Side-chain replacements in a minibinder against a Megamonas capsid protein

The target is a capsid protein from Megamonas.

Target sequence: MSRVNVKRVIVSPKFRQVYTVTRTKGHYEKGKFILDEPIKFDISGVITVATAKEVNMIPEGDRINGAMVFYSLVPLHTTTNNPNAISDIIEWQNNKYKIMQVNPWIDYGYYQAVAVRMEGY

Starting binder sequence: SMTLAQKIQRFQDFVDPLESMFFLGQAPKLEPADQRRMERAFRRMKRKFDRLMAQGTYRGIRRGKRLVVRFLRELERAAA

A model of the two together, with the target as the first chain:
Amino acid sequence: MSRVNVKRVIVSPKFRQVYTVTRTKGHYEKGKFILDEPIKFDISGVITVATAKEVNMIPEGDRINGAMVFYSLVPLHTTTNNPNAISDIIEWQNNKYKIMQVNPWIDYGYYQAVAVRMEGY
Amino acid sequence: SMTLAQKIQRFQDFVDPLESMFFLGQAPKLEPADQRRMERAFRRMKRKFDRLMAQGTYRGIRRGKRLVVRFLRELERAAA
Repeated sequence: MSRVNVKRVIVSPKFRQVYTVTRTKGHYEKGKFILDEPIKFDISGVITVATAKEVNMIPEGDRINGAMVFYSLVPLHTTTNNPNAISDIIEWQNNKYKIMQVNPWIDYGYYQAVAVRMEGY
Repeated sequence: SMTLAQKIQRFQDFVDPLESMFFLGQAPKLEPADQRRMERAFRRMKRKFDRLMAQGTYRGIRRGKRLVVRFLRELERAAA
């Protein structure tokens, strides 16, 4: 059976852009959650402005600063989908974005991350 | 397990954003002629896709998947 897969298009030279992810995990020590040293890595993928449908995925109070969608072949983290991490921070074109929701479209070959621009960064 | 209606909705939710994913943005990604050609191809694919999903059948889903795969292959070639 043919499977629908977008990953070859997402990484195509004309569509892909590079963005940087800062990821911070943590661990529990005597009942306290302790943040580890952040790591940084690059992802190549598609970046678009968020449509109205995607903006509606964000809590109302977080919508003010503008929203972007980052498409990735590898998982991206939020506190909801990884309890031992805080939300990944994306750096792209001199702005920082906090990932608010990740939709795993794994059977279609990608992850969709809806992110909001961070004020003052 | 999902119902047939849920499978159709999920497939529609996947296909609908493809236009914004590849054709909307701050700068053109494809050469202008390729951009126009692929936008027309997407619209043609989307019209057929919508008719197939409206059938409400597993056969419609299967045919819709083939239609989307063909479009994505053409888009990949244009983006090479």

Every structure and outcome described here is computed, and none is measured.

Candidate 1. The starting binder is our first reference, the best design so far, on which each candidate is built and against which it is judged. M21→L replaces a helix 1 methionine that rests against target V46, Y71 and Y110. This is likely a setback, so the reference stays. Leucine keeps V46 and Y71 but loses Y110, while binder Q26 gains contacts with target I47 and M68. In this setting, the shorter reach may matter.

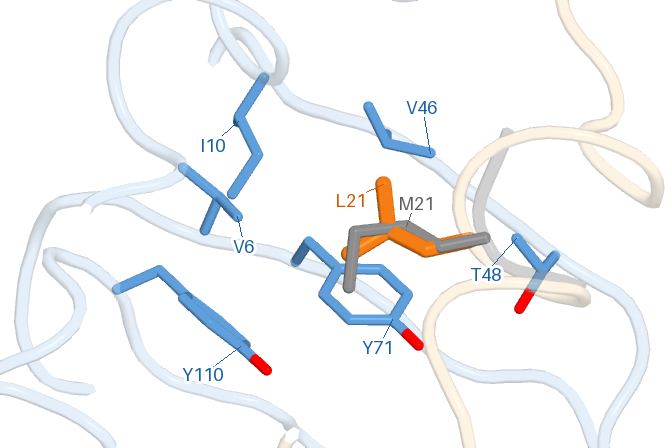
M21→L, with the old side chain in gray, the new one in orange, and target V6, I10, V46, T48, Y71 and Y110 in blue. Dashes in these pictures mark polar contacts in a single prediction; the discussion ignores those that don't recur across predictions.

Candidate 2. R10→K is paired with A79→R. In helix 1, R10 lies against target W105 and forms a salt bridge with D107; in helix 3, A79 touches target F15. Modeling suggests a large loss of affinity, and both are dropped. No reliable bound arrangement emerges, so we cannot tell which replacement is responsible.

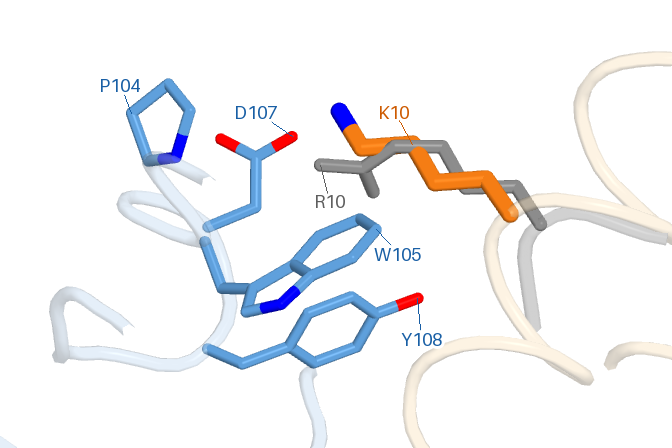
R10→K beside target P104, W105, D107 and Y108.

Candidate 3. P17→N and K29→Y alter helix 1, where P17 only grazes target E54 and K29 grazes target K14 and F15. With both introduced, the predicted verdict for binding is a large improvement, and this becomes the reference. N17 hydrogen-bonds to target Y110, while Y29 meets target F15 and hydrogen-bonds to the I47 backbone. Binder R10, L18 and M21 gain contacts with target P104, V6 and I10, respectively. Removing a proline may let the helix settle better, and the new hydrogen bonds may help, but neither replacement can be credited alone.

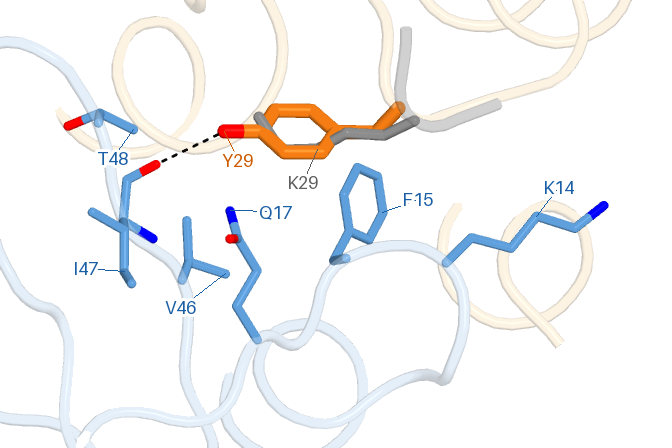
K29→Y near target K14, F15, Q17 and I47.

Candidate 4. F11→L changes a helix 1 residue that leans on target Y108. Here is what it does in the model: it lowers affinity, and F11 stays. Leucine still touches Y108, although distant binder A79 loses its backbone hydrogen bond to target K14. The local contacts do not explain the decline.

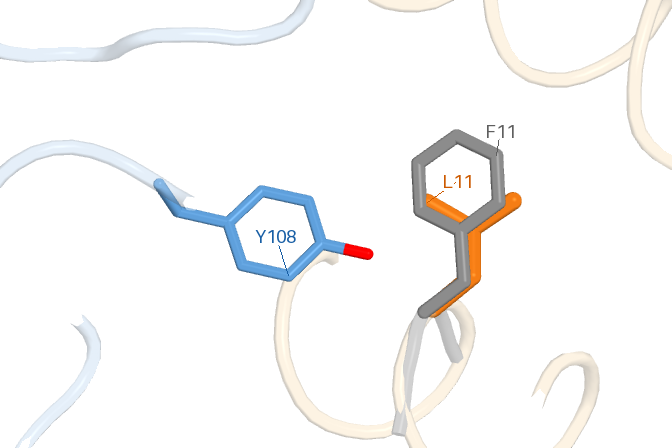
F11→L next to target Y108.

Candidate 5. L30→Y replaces a loop leucine that sits against target K14 and F15. The complex is expected to form less readily, so L30 stays. Tyrosine retains only F15. Binder L18 and F22 lose target V6, and binder Y29 loses its hydrogen bond to target I47, whose backbone now pairs with that of binder Q26. The bulkier ring may shift how helix 1 sits.

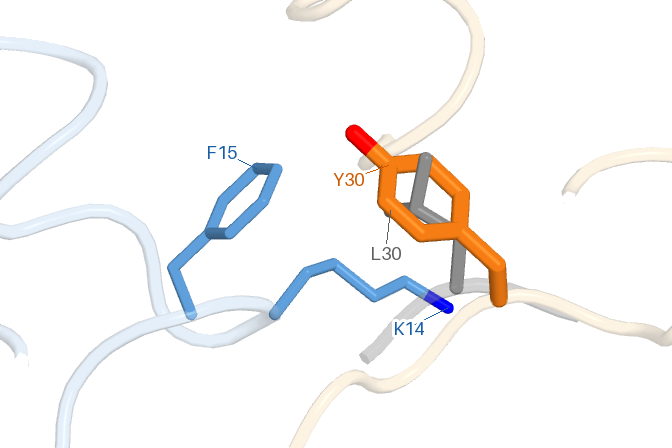
L30→Y beside target K14 and F15.

Candidate 6. L75→I and A79→W both fall in helix 3. L75 contacts target V9 and F15; A79 touches target F15 and shares a backbone hydrogen bond with K14. The pair is likely a setback and is not kept. Tryptophan spreads over target V9, S12, K14 and F15, but I75 has no stable contact. Helix 1 gains some contacts and loses others, including those of L18 and F22 with target V6. Lost packing may outweigh what the large ring adds, though the two effects cannot be separated.

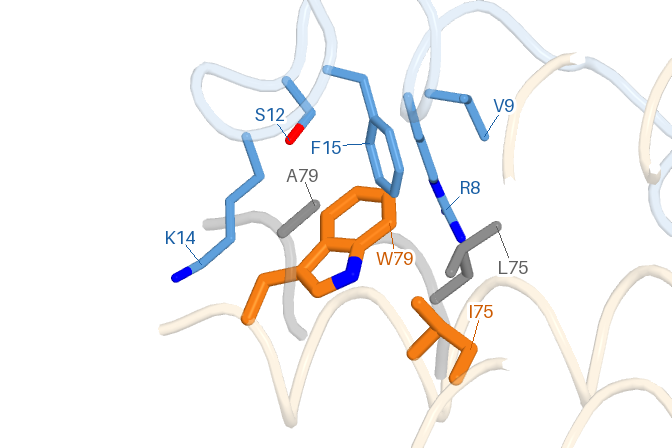
L75→I and A79→W with target R8, V9, S12, K14 and F15.

Candidate 7. Q26→M replaces a helix 1 glutamine that rests on target V49 in the reference. Modeling suggests that the binder gains affinity, and this becomes the new reference. Methionine lies against target V9, I10 and F15, a nonpolar patch that plausibly suits it better than it would an amide. The pose also adjusts: binder D16 takes over from D13 in the salt bridge to target K53, binder N17 adds a hydrogen bond to target Y71, and binder L18 and F22 leave target V6.

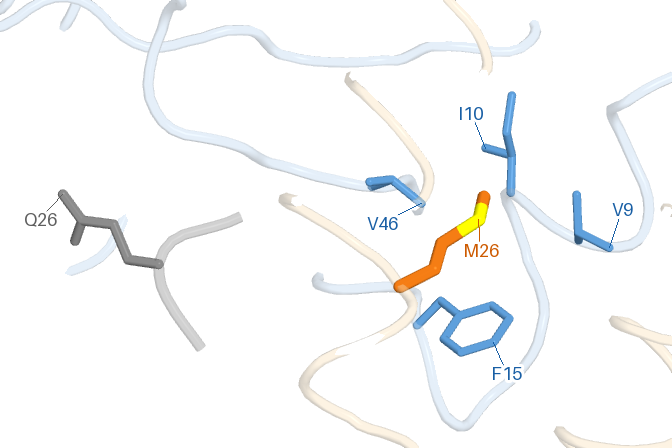
Q26→M, with the old binder laid onto the new pose, near target V9, I10, F15 and V46.

Candidate 8. R10→M accompanies M26→I. R10 engages target W105, D107 and the P104 backbone, while M26 covers target V9, I10 and F15. The computed verdict for binding is essentially no change, and the reference stands. M10 only brushes W105, and I26 keeps V9 and F15. The arginine's polar bonds thus appear dispensable here.

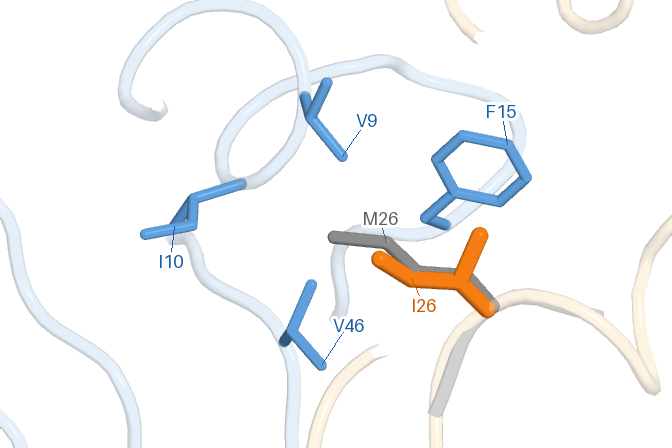
M26→I facing target V9, I10, F15 and V46.

Candidate 9. M21→L returns, with the methionine now touching target V6, I10, V46, Y71 and Y110. Its predicted effect is to leave affinity about unchanged, and M21 stays. Leucine gives up V6 and Y110. The replacement that hurt in candidate 1 is tolerated here, perhaps because binder N17 now also holds target Y110.

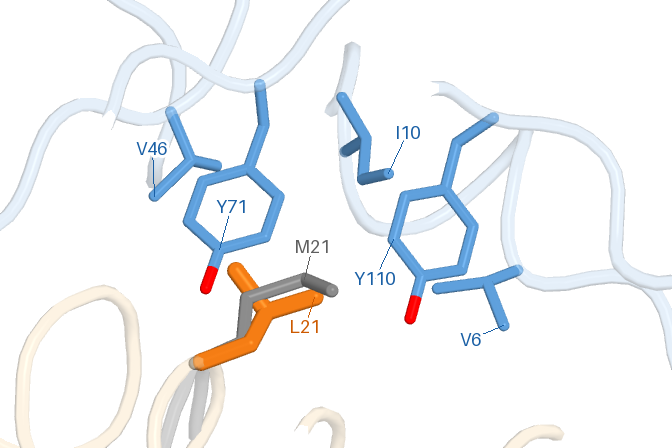
M21→L among target V6, I10, V46, Y71 and Y110.

Candidate 10. F11→A removes the ring that lies on target Y108. The complex is expected to form about as readily, so the reference is retained. Alanine scarcely reaches Y108, but binder K65 now contacts it and may compensate. Since leucine hurt an earlier reference, no simple size rule describes this position.

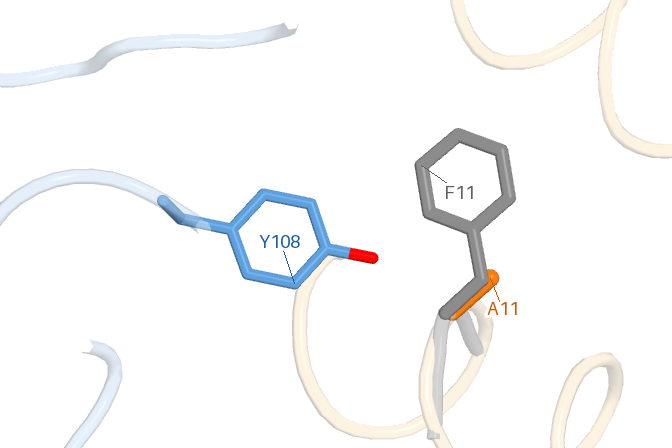
F11→A next to target Y108.

Candidate 11. L18→I and M26→L alter helix 1, where L18 skims target V6 and M26 meets target V9, I10 and F15. This is likely a wash, and neither is kept. I18 settles against V6, and L26 trades target I10 for V46, which binder M21 loses. Binder Y29 gains a hydrogen bond to target Q17. The nonpolar packing seems mostly redistributed.

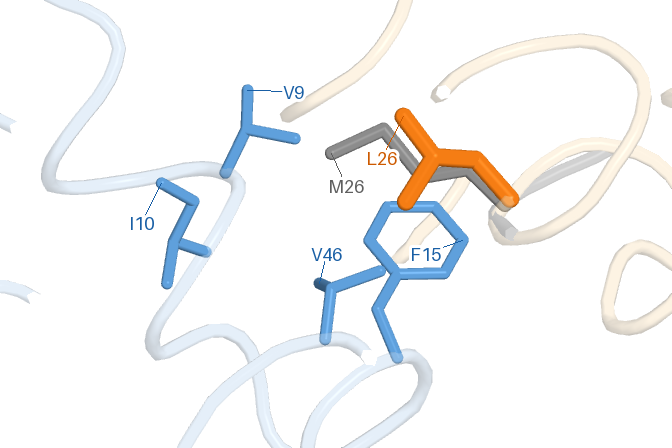
M26→L facing target V9, I10, F15 and V46.

Candidate 12. V15→F enlarges a helix 1 residue that has no lasting target contact. Modeling suggests that the binder retains its affinity, and V15 stays. Phenylalanine finds no steady partner either, presumably because this position lies outside the interface.

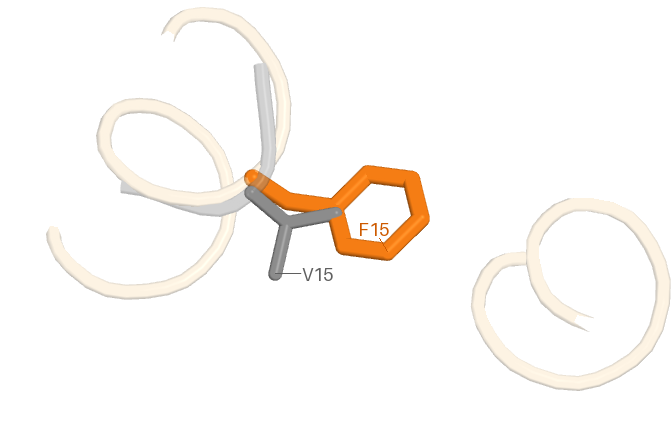
V15→F, with no target residue close enough to be drawn.

Candidate 13. F11→Y adds a hydroxyl to the ring beside target Y108. The predicted verdict for binding is no real change, leaving the reference in place. Tyrosine keeps Y108 and also reaches target V4, while binder R10 loses its hydrogen bond to the target P104 backbone. These changes may cancel, or both may be minor.

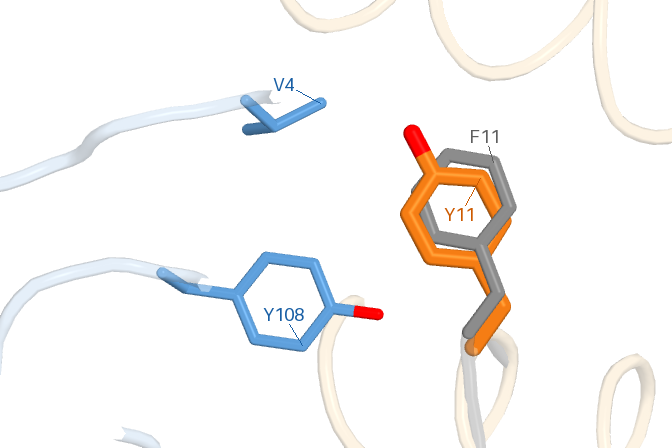
F11→Y beside target V4 and Y108.

Candidate 14. M26→L comes with V69→N. M26 contacts target V9, I10 and F15, and V69 in helix 3 touches target V4. In the model, the pair keeps affinity about level, and it is not adopted. N69 still touches V4 and hydrogen-bonds to the target R3 backbone, while L26 again trades target I10 for V46. The new bond may only repay the cost of taking the amide out of water.

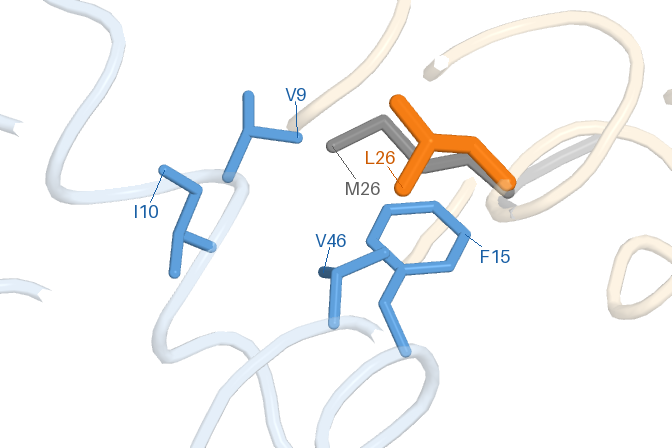
M26→L near target V9, I10, F15 and V46.

Candidate 15. R10→H and F14→L change neighboring turns of helix 1. R10 engages target P104, W105 and D107; F14 nestles among target V4, V6, W105, Y108 and Y110. The complex is predicted to form about as readily, and the reference holds. H10 keeps only W105, and L14 keeps the aromatic partners but loses the valines. Binder F11 picks up target V4, possibly compensating, while binder M26 loses target I10.

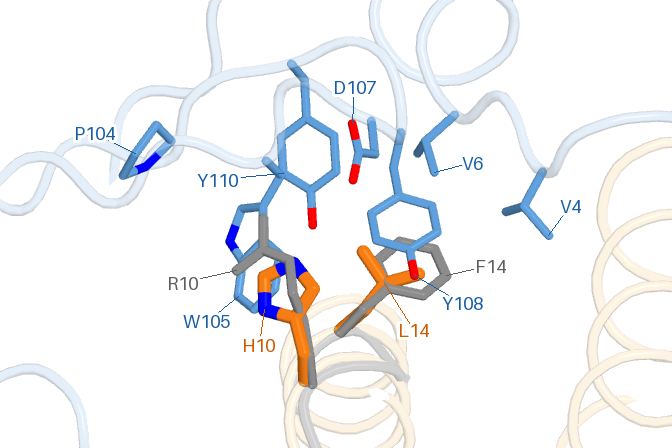
R10→H and F14→L with target V4, V6, W105, D107, Y108 and Y110.

Candidate 16. L24→N puts a polar side chain where helix 1 touches target T48. It is likely a wash, so L24 stays. Asparagine maintains the contact, which suggests that this threonine does not need a hydrophobic partner.

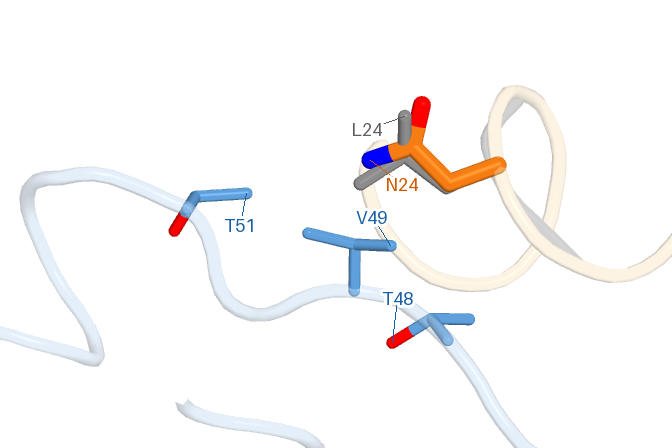
L24→N near target T48, V49 and T51.

Candidate 17. M26→L is combined with R37→K. M26 rests on target V9, I10 and F15, whereas R37 in helix 2 has no stable target contact. Modeling suggests that affinity is retained, and neither is carried forward. K37 also stays off the target, and L26 contacts target V9, F15 and V46. Leucine again seems an adequate substitute for this methionine.

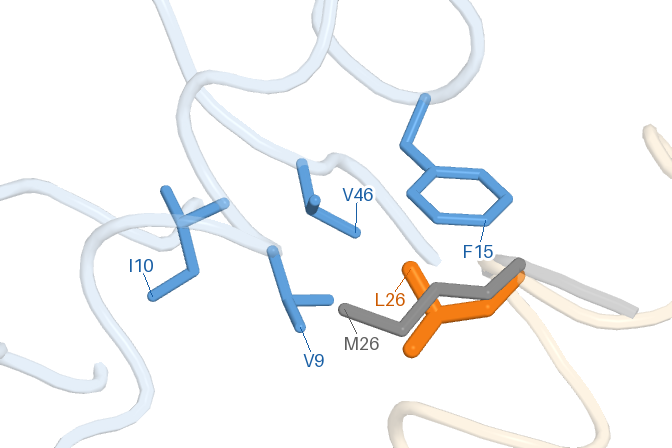
M26→L beside target V9, I10, F15 and V46.

Candidate 18. D16→E joins M21→L in helix 1. D16 forms a salt bridge with target K53, and M21 touches target V6, I10, V46, Y71 and Y110. The computed verdict for binding is no appreciable change, and the reference stays. Glutamate preserves the bridge and lies against K53, while leucine again loses V6 and Y110. Binder N17 shifts its packing from target Y71 to W105. Either acid seems able to reach the flexible lysine.

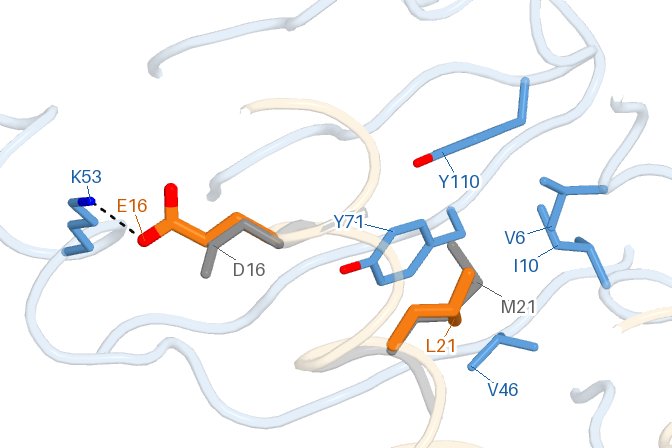
D16→E and M21→L with target V6, I10, V46, K53, Y71 and Y110.

The best design overall is candidate 7, which carries P17→N, Q26→M and K29→Y. It is predicted to bind far better than the starting binder, and its interface is modeled with confidence.

Final binder sequence: SMTLAQKIQRFQDFVDNLESMFFLGMAPYLEPADQRRMERAFRRMKRKFDRLMAQGTYRGIRRGKRLVVRFLRELERAAA

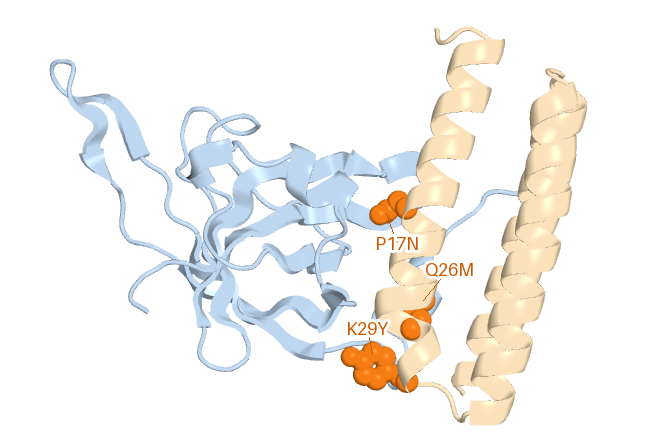
The whole final complex, with the target in pale blue, the binder in pale orange, and the side chains that differ from the start as orange spheres.

What does this target want from a binder? The predictions favor a nonpolar face on helix 1, with binder F14 against target W105, Y108 and Y110, binder M21 against target I10, V46 and Y71, and binder position 26 against target V9 and F15. Methionine does better than glutamine at 26, and candidates with leucine or isoleucine there match it. From helix 3, binder L75 and A79 also cover target F15.

The predictions also favor binder N17 and Y29, which are tested only together. N17 supplies an amide that hydrogen-bonds to target Y71 and Y110; the role of Y29 is less clear, since it is not among the final design's steady contacts. Binder R10, D16 and E76 pair with target D107, K53 and R8, respectively, although the first of these bridges appears expendable. In the final design, binder positions 11, 15 and 24 tolerate the replacements tried.

The predictions argue against tyrosine at binder position 30, against L75→I with A79→W, and most strongly against R10→K with A79→R. Leucine at binder 11 or 21 also calls for caution: each hurts an earlier reference, though M21→L is tolerated once N17, M26 and Y29 are in place.